The target is the SCP2 sterol-binding domain-containing protein from Sporolactobacillaceae.

Target sequence: MLRERSEHFIDALSQKPSLTPLYKNRRFTVEIQDGYERVWIELADGKCRLLDTEPLEVDITVSGDAQMIETLMDGRERMLLMDEEGRLEVDGTLRNLLALESLFVLTGDEADSWHHRA

Starting binder sequence: DNYSLLEVYKRLRKLGLTDIADELEEVMEFLEDLKKVANSSDASEEDKEEYSKQLNLYKDDVSENLTEKIKENE

The two are predicted to dock like this:
Amino acid sequence: MLRERSEHFIDALSQKPSLTPLYKNRRFTVEIQDGYERVWIELADGKCRLLDTEPLEVDITVSGDAQMIETLMDGRERMLLMDEEGRLEVDGTLRNLLALESLFVLTGDEADSWHHRA
Amino acid sequence: DNYSLLEVYKRLRKLGLTDIADELEEVMEFLEDLKKVANSSDASEEDKEEYSKQLNLYKDDVSENLTEKIKENE
């Protein structure tokens, strides 16, 4: 489910405060759509949260089937490579896209931490 | 043989590729933020290594792509 995956990403990001410079002095809003659900994530002032309603402005849009969105949000592949290969449709400034891509990639291993219990 | 990002920026302006130069300036600001991430004292050594790899990946990709584009336009 896209909402639950988004909540997992937000939680993983909150556990890595060292990534805060990527969204501390910037505000950008992301719309992600997997064909079943649509979510909005706001990154601003060093915080990341799910929005309950559609925002007035969206800086990044990401569309893809559920499997591709899962791959993206798990940080398993670079967003811009997936877009170039036609597996996602992505829109936004290059700066914002690089920031978002980095956040997915750099939180990916933490998102699966329950699988690495020993 | 790749140009530094500052060299790339200056050449883009000289060639009149203003929109690309403006976007590169924004990317360079992002890279400074990522550098702060890679140097964070709050991160584990494993995380710092991963962050530095990401930083270098972007710097190399941007420099190589734009160097080629500049040479094609000169």

All structures and outcomes here come from computational prediction, and nothing is measured in the lab.

The first mutant, F30D, is predicted to bind far worse than the starting design. In the binder's second helix, F30 rests against target L22, L98 and A99. Aspartate trades these contacts for salt bridges to target R26 and R95, which apparently cannot make up for the lost nonpolar packing.

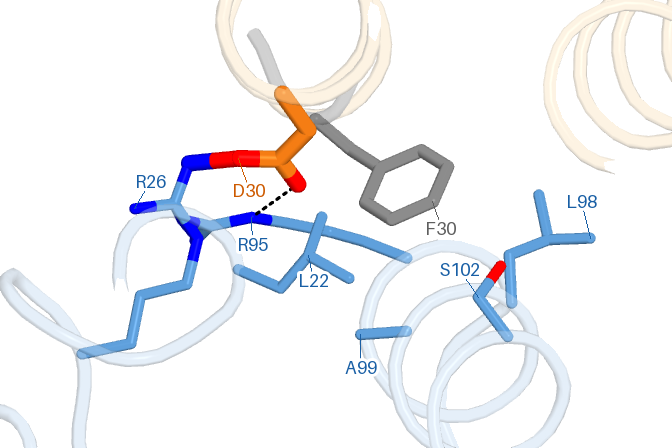
F30D near target L22, R26, R95, L98 and A99, with the old side chain gray, the new one orange and target residues blue. Only one of the repeated predictions is pictured each time, with dashes for its possible hydrogen bonds; only those that persist from model to model count as bonds in the text.

With Q54L, in the binder's third helix, predicted affinity increases. Glutamine only grazes target S102, V105 and L106, whereas leucine settles against target S102, L106 and W114. A nonpolar side chain probably suits this largely hydrophobic patch. This mutant becomes the running best.

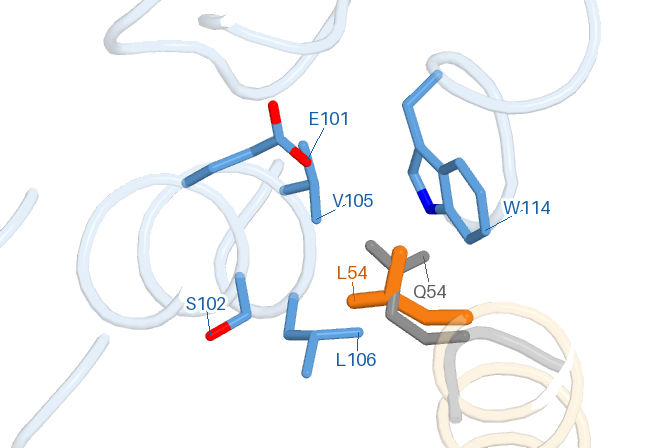
Q54L beside target S102, V105, L106 and W114.

E50R, one turn away, is predicted to be beneficial. Glutamate hydrogen-bonds to target W114 and the D112 backbone, but lies close to D112's negative charge. Arginine hydrogen-bonds to the target V105 backbone instead, and binder D47 gains a salt bridge to target K16. Relief of repulsion may explain the gain, although arginine itself approaches the positive K16. The edit joins Q54L in the running best.

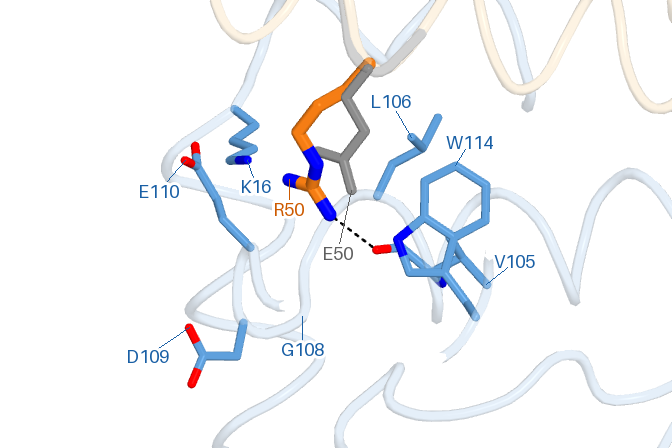
E50R with target K16, V105, L106 and W114.

The V27Y mutant is expected to be a weaker binder than the running best. Valine, in the second helix, touches target L94, R95 and L98, while tyrosine keeps only L98. The ring may be too bulky to sit as valine does. Binder D61 and E64 also lose their salt bridges to target R117.

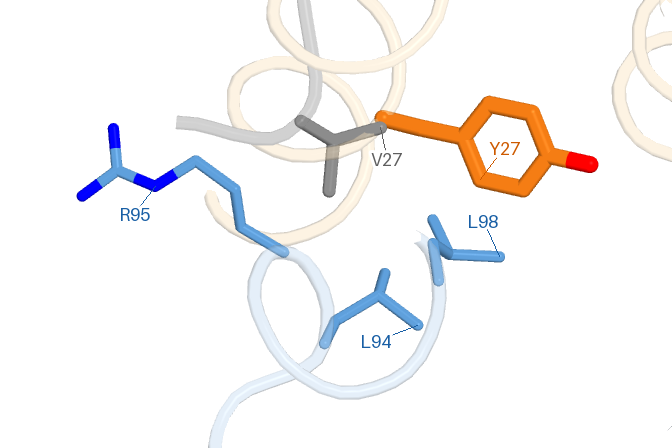
V27Y facing target L94, R95 and L98.

Together, D47H and Y58N are predicted to be strongly deleterious. In the third helix, histidine gives up the salt bridge to target K16 and leans on target E110. Asparagine still touches target L98 and hydrogen-bonds to target R78, but loses tyrosine's packing and hydrogen bond with target E101. Either edit could be responsible.

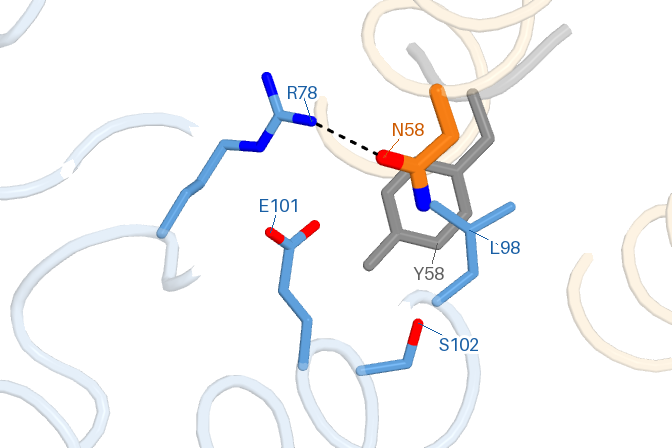
Y58N among target R78, L98, E101 and S102.

The mutant carrying Y51F and K53Y is inferior by the score. Phenylalanine preserves packing against target L19 and L106, but lacks the hydroxyl that hydrogen-bonds to target S18. Binder K53 has no stable contact, and tyrosine there reaches target W114. The missing hydrogen bond is a plausible cost, but the edits are not separated, and both salt bridges to target R117 also disappear.

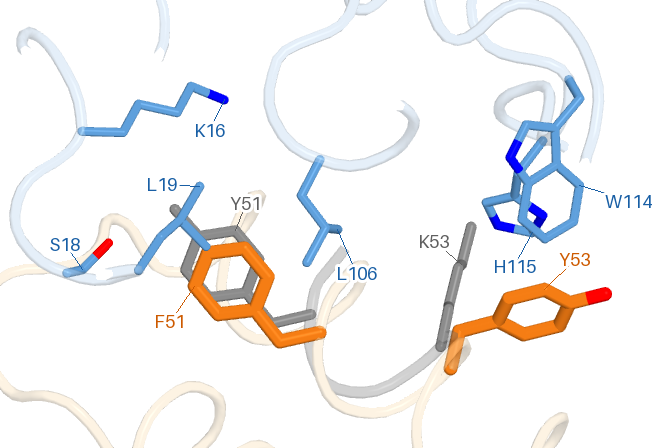
Y51F and K53Y with target S18, L19, L106 and W114.

V37A is predicted to be neutral, so the running best stands. Valine, late in the second helix, contacts target L19, P21 and L22, and alanine retains only L19. Binder D33, K36 and S40 pick up contacts with target L22, P21 and S18, respectively, which may compensate.

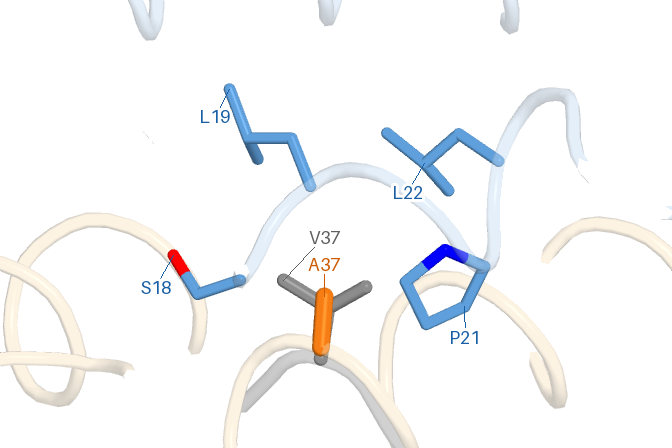
V37A next to target S18, L19, P21 and L22.

S63I leaves predicted affinity about the same and is not kept. Neither serine nor isoleucine at this third-helix position makes a lasting contact with the target, so the added hydrophobicity presumably has nothing to act on.

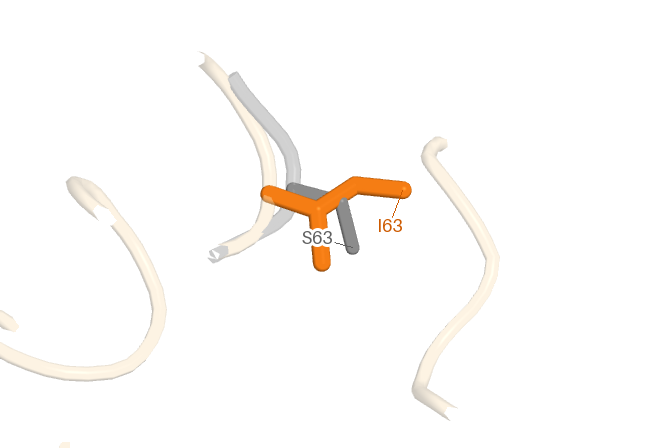
S63I, with no target residue near enough to draw.

For V37E, predicted affinity decreases sharply. Glutamate touches only target P21, losing L19 and L22, and the binder's salt bridges to target R117 drop out. Since alanine is tolerated here, the likely problem is placing a charge on a nonpolar patch, more than losing valine's bulk.

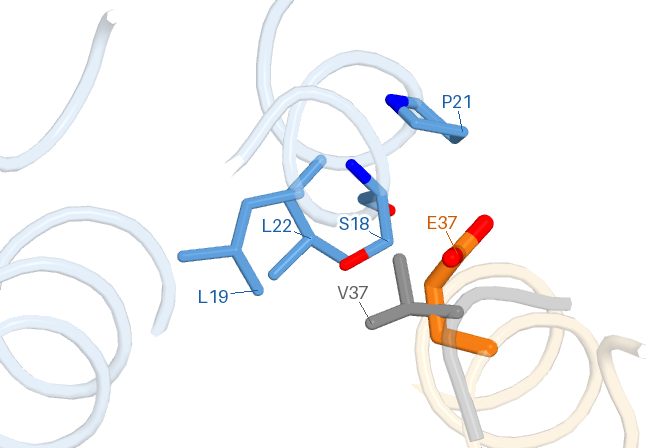
V37E alongside target S18, L19, P21 and L22.

L54A is expected to make a much weaker binder. Leucine lies against target S102, L106 and W114, while alanine only brushes the last two, and the bridges to target R117 go again. Taken with the glutamine result, this suggests that the position needs both nonpolar character and enough reach.

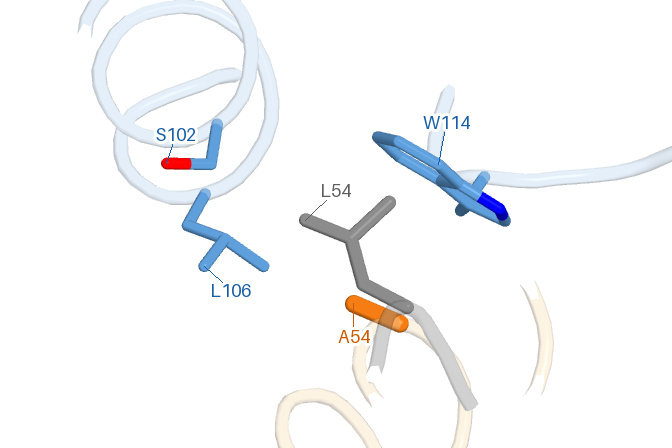
L54A opposite target S102, L106 and W114.

The combination of L34Y and R50L is predicted to bind far worse. The binder shifts on the target: tyrosine adds target P21 to leucine's contact with L22, while position 50 loses its hydrogen bond to the target V105 backbone and also lands on P21 and L22. With the whole arrangement changed, neither edit can be singled out.

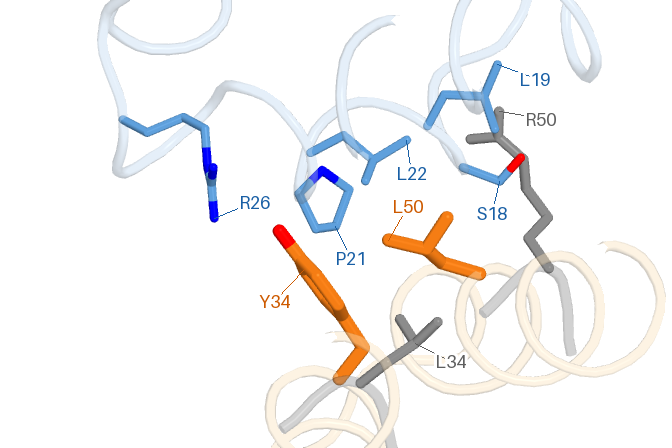
R50L and L34Y near target P21 and L22, with the old binder overlaid on the new pose.

With D47E and D61E, the mutant is superior by the score. Both edits lengthen an acidic side chain in the third helix by one carbon. E47 maintains the salt bridge to target K16. E61 keeps those to target R78 and R117, and adds packing on target H116 and R117 and a hydrogen bond to the R117 backbone. Extra reach may help, though the credit belongs to the pair. Both enter the running best, where binder R50 also forms a salt bridge to target D112 and hydrogen-bonds to the backbone of target V105, L106 and G108.

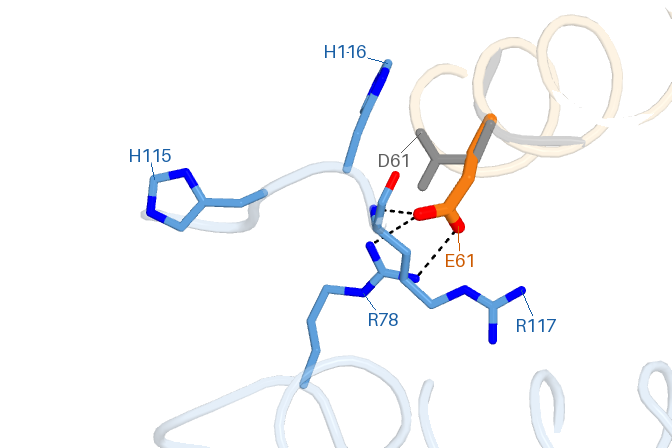
D61E with target R78, H116 and R117.

Pairing V27L with R50I is predicted to be highly deleterious. Leucine touches target L94 and R95, just as valine does in the running best. Isoleucine retains only target W114, losing arginine's salt bridge and backbone hydrogen bonds, and binder E47 lets go of target K16. The contacts point toward position 50, though neither edit is tested alone.

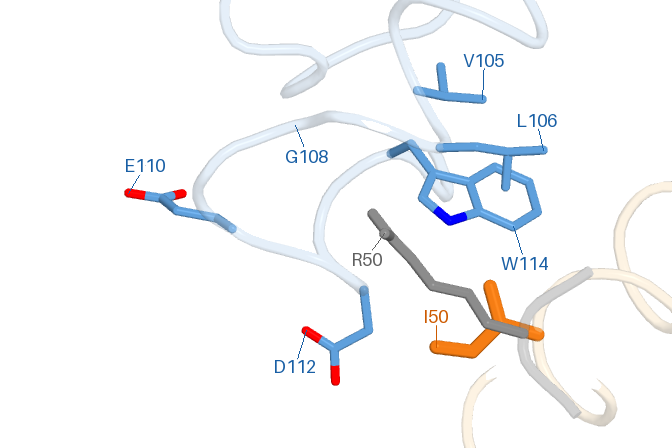
R50I amid target V105, L106, G108, D112 and W114.

R50Y on its own causes a large decrease in predicted affinity. Tyrosine lies against target L106, W114 and H115 and hydrogen-bonds to the target A111 backbone. However, arginine's hydrogen bonds and its bridge to target D112 are gone, as is the bridge from binder E47 to target K16. This site appears to favor a positive, multiple hydrogen-bond donor over an aromatic ring.

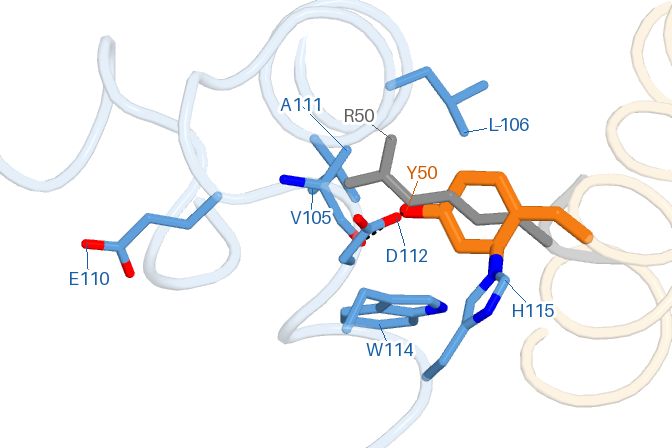
R50Y with target L106, A111, D112, W114 and H115.

The mutant with V27Y and L54F is predicted to bind much worse. Tyrosine again leaves target L94 and R95, touching only L98. Phenylalanine adds target V105 to leucine's contacts, while binder R50 loses its packing on target L106, possibly through crowding. V27Y is already unfavorable alone on an earlier running best, so the effect of L54F remains uncertain.

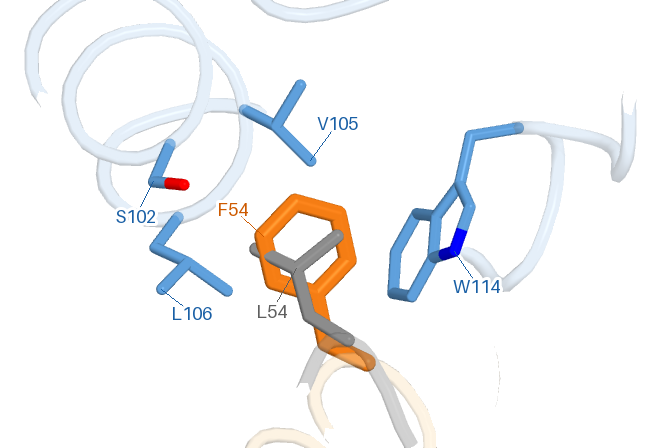
L54F against target S102, V105, L106 and W114.

E26Q with F30E is far inferior by the score. Glutamine only skims target T93 and R95, where glutamate rests firmly on R95. E30 forms salt bridges to target R26 and R95 and still contacts target L98 and A99, but loses L22. The echo of F30D suggests that an acid is a poor substitute for the ring, although E26Q may contribute.

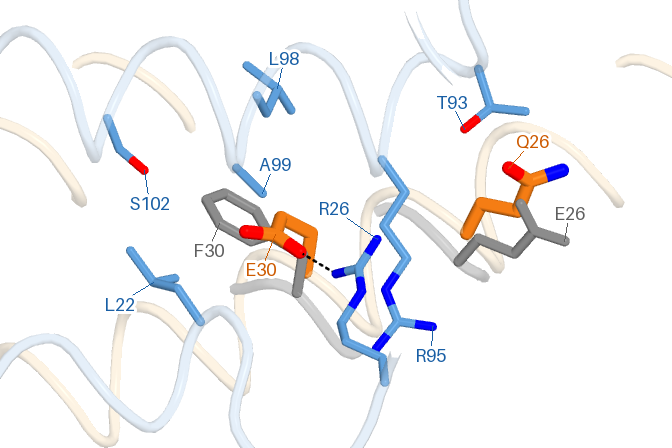
F30E and E26Q near target L22, R26, T93, R95, L98 and A99.

The best design overall carries D47E, E50R, Q54L and D61E. It is predicted to bind far better than the starting design, with a confidently modelled interface.

Final binder sequence: DNYSLLEVYKRLRKLGLTDIADELEEVMEFLEDLKKVANSSDASEEEKERYSKLLNLYKDEVSENLTEKIKENE

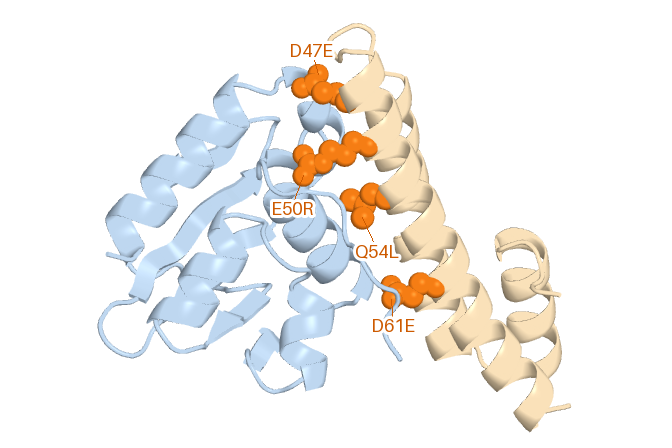
The final complex, with the target pale blue, the binder pale orange and the side chains that differ from the start shown as orange spheres.

For this target, the predictions favor a nonpolar center across the binder's second and third helices, with charged side chains around it. The center is best served by phenylalanine at binder position 30, over target L22, L98 and A99, and leucine at 54, against target L106 and W114. Valine suits 27, beside target L94, and a small nonpolar residue, valine or alanine, suits 37. Tyrosines at 51 and 58 combine packing with hydrogen bonds to target S18 and E101, though the evidence for each comes only from paired edits.

Around that center, the predictions favor arginine at binder position 50, reaching target D112 and the nearby backbone, and glutamates at 47 and 61, supported as a pair, facing target K16, R78 and R117. They disfavor acids at 30 or 37, tyrosine at 27, alanine at 54, and replacing arginine at 50 with a nonpolar or aromatic residue. At position 30 in particular, new salt bridges are not expected to repay the loss of hydrophobic packing.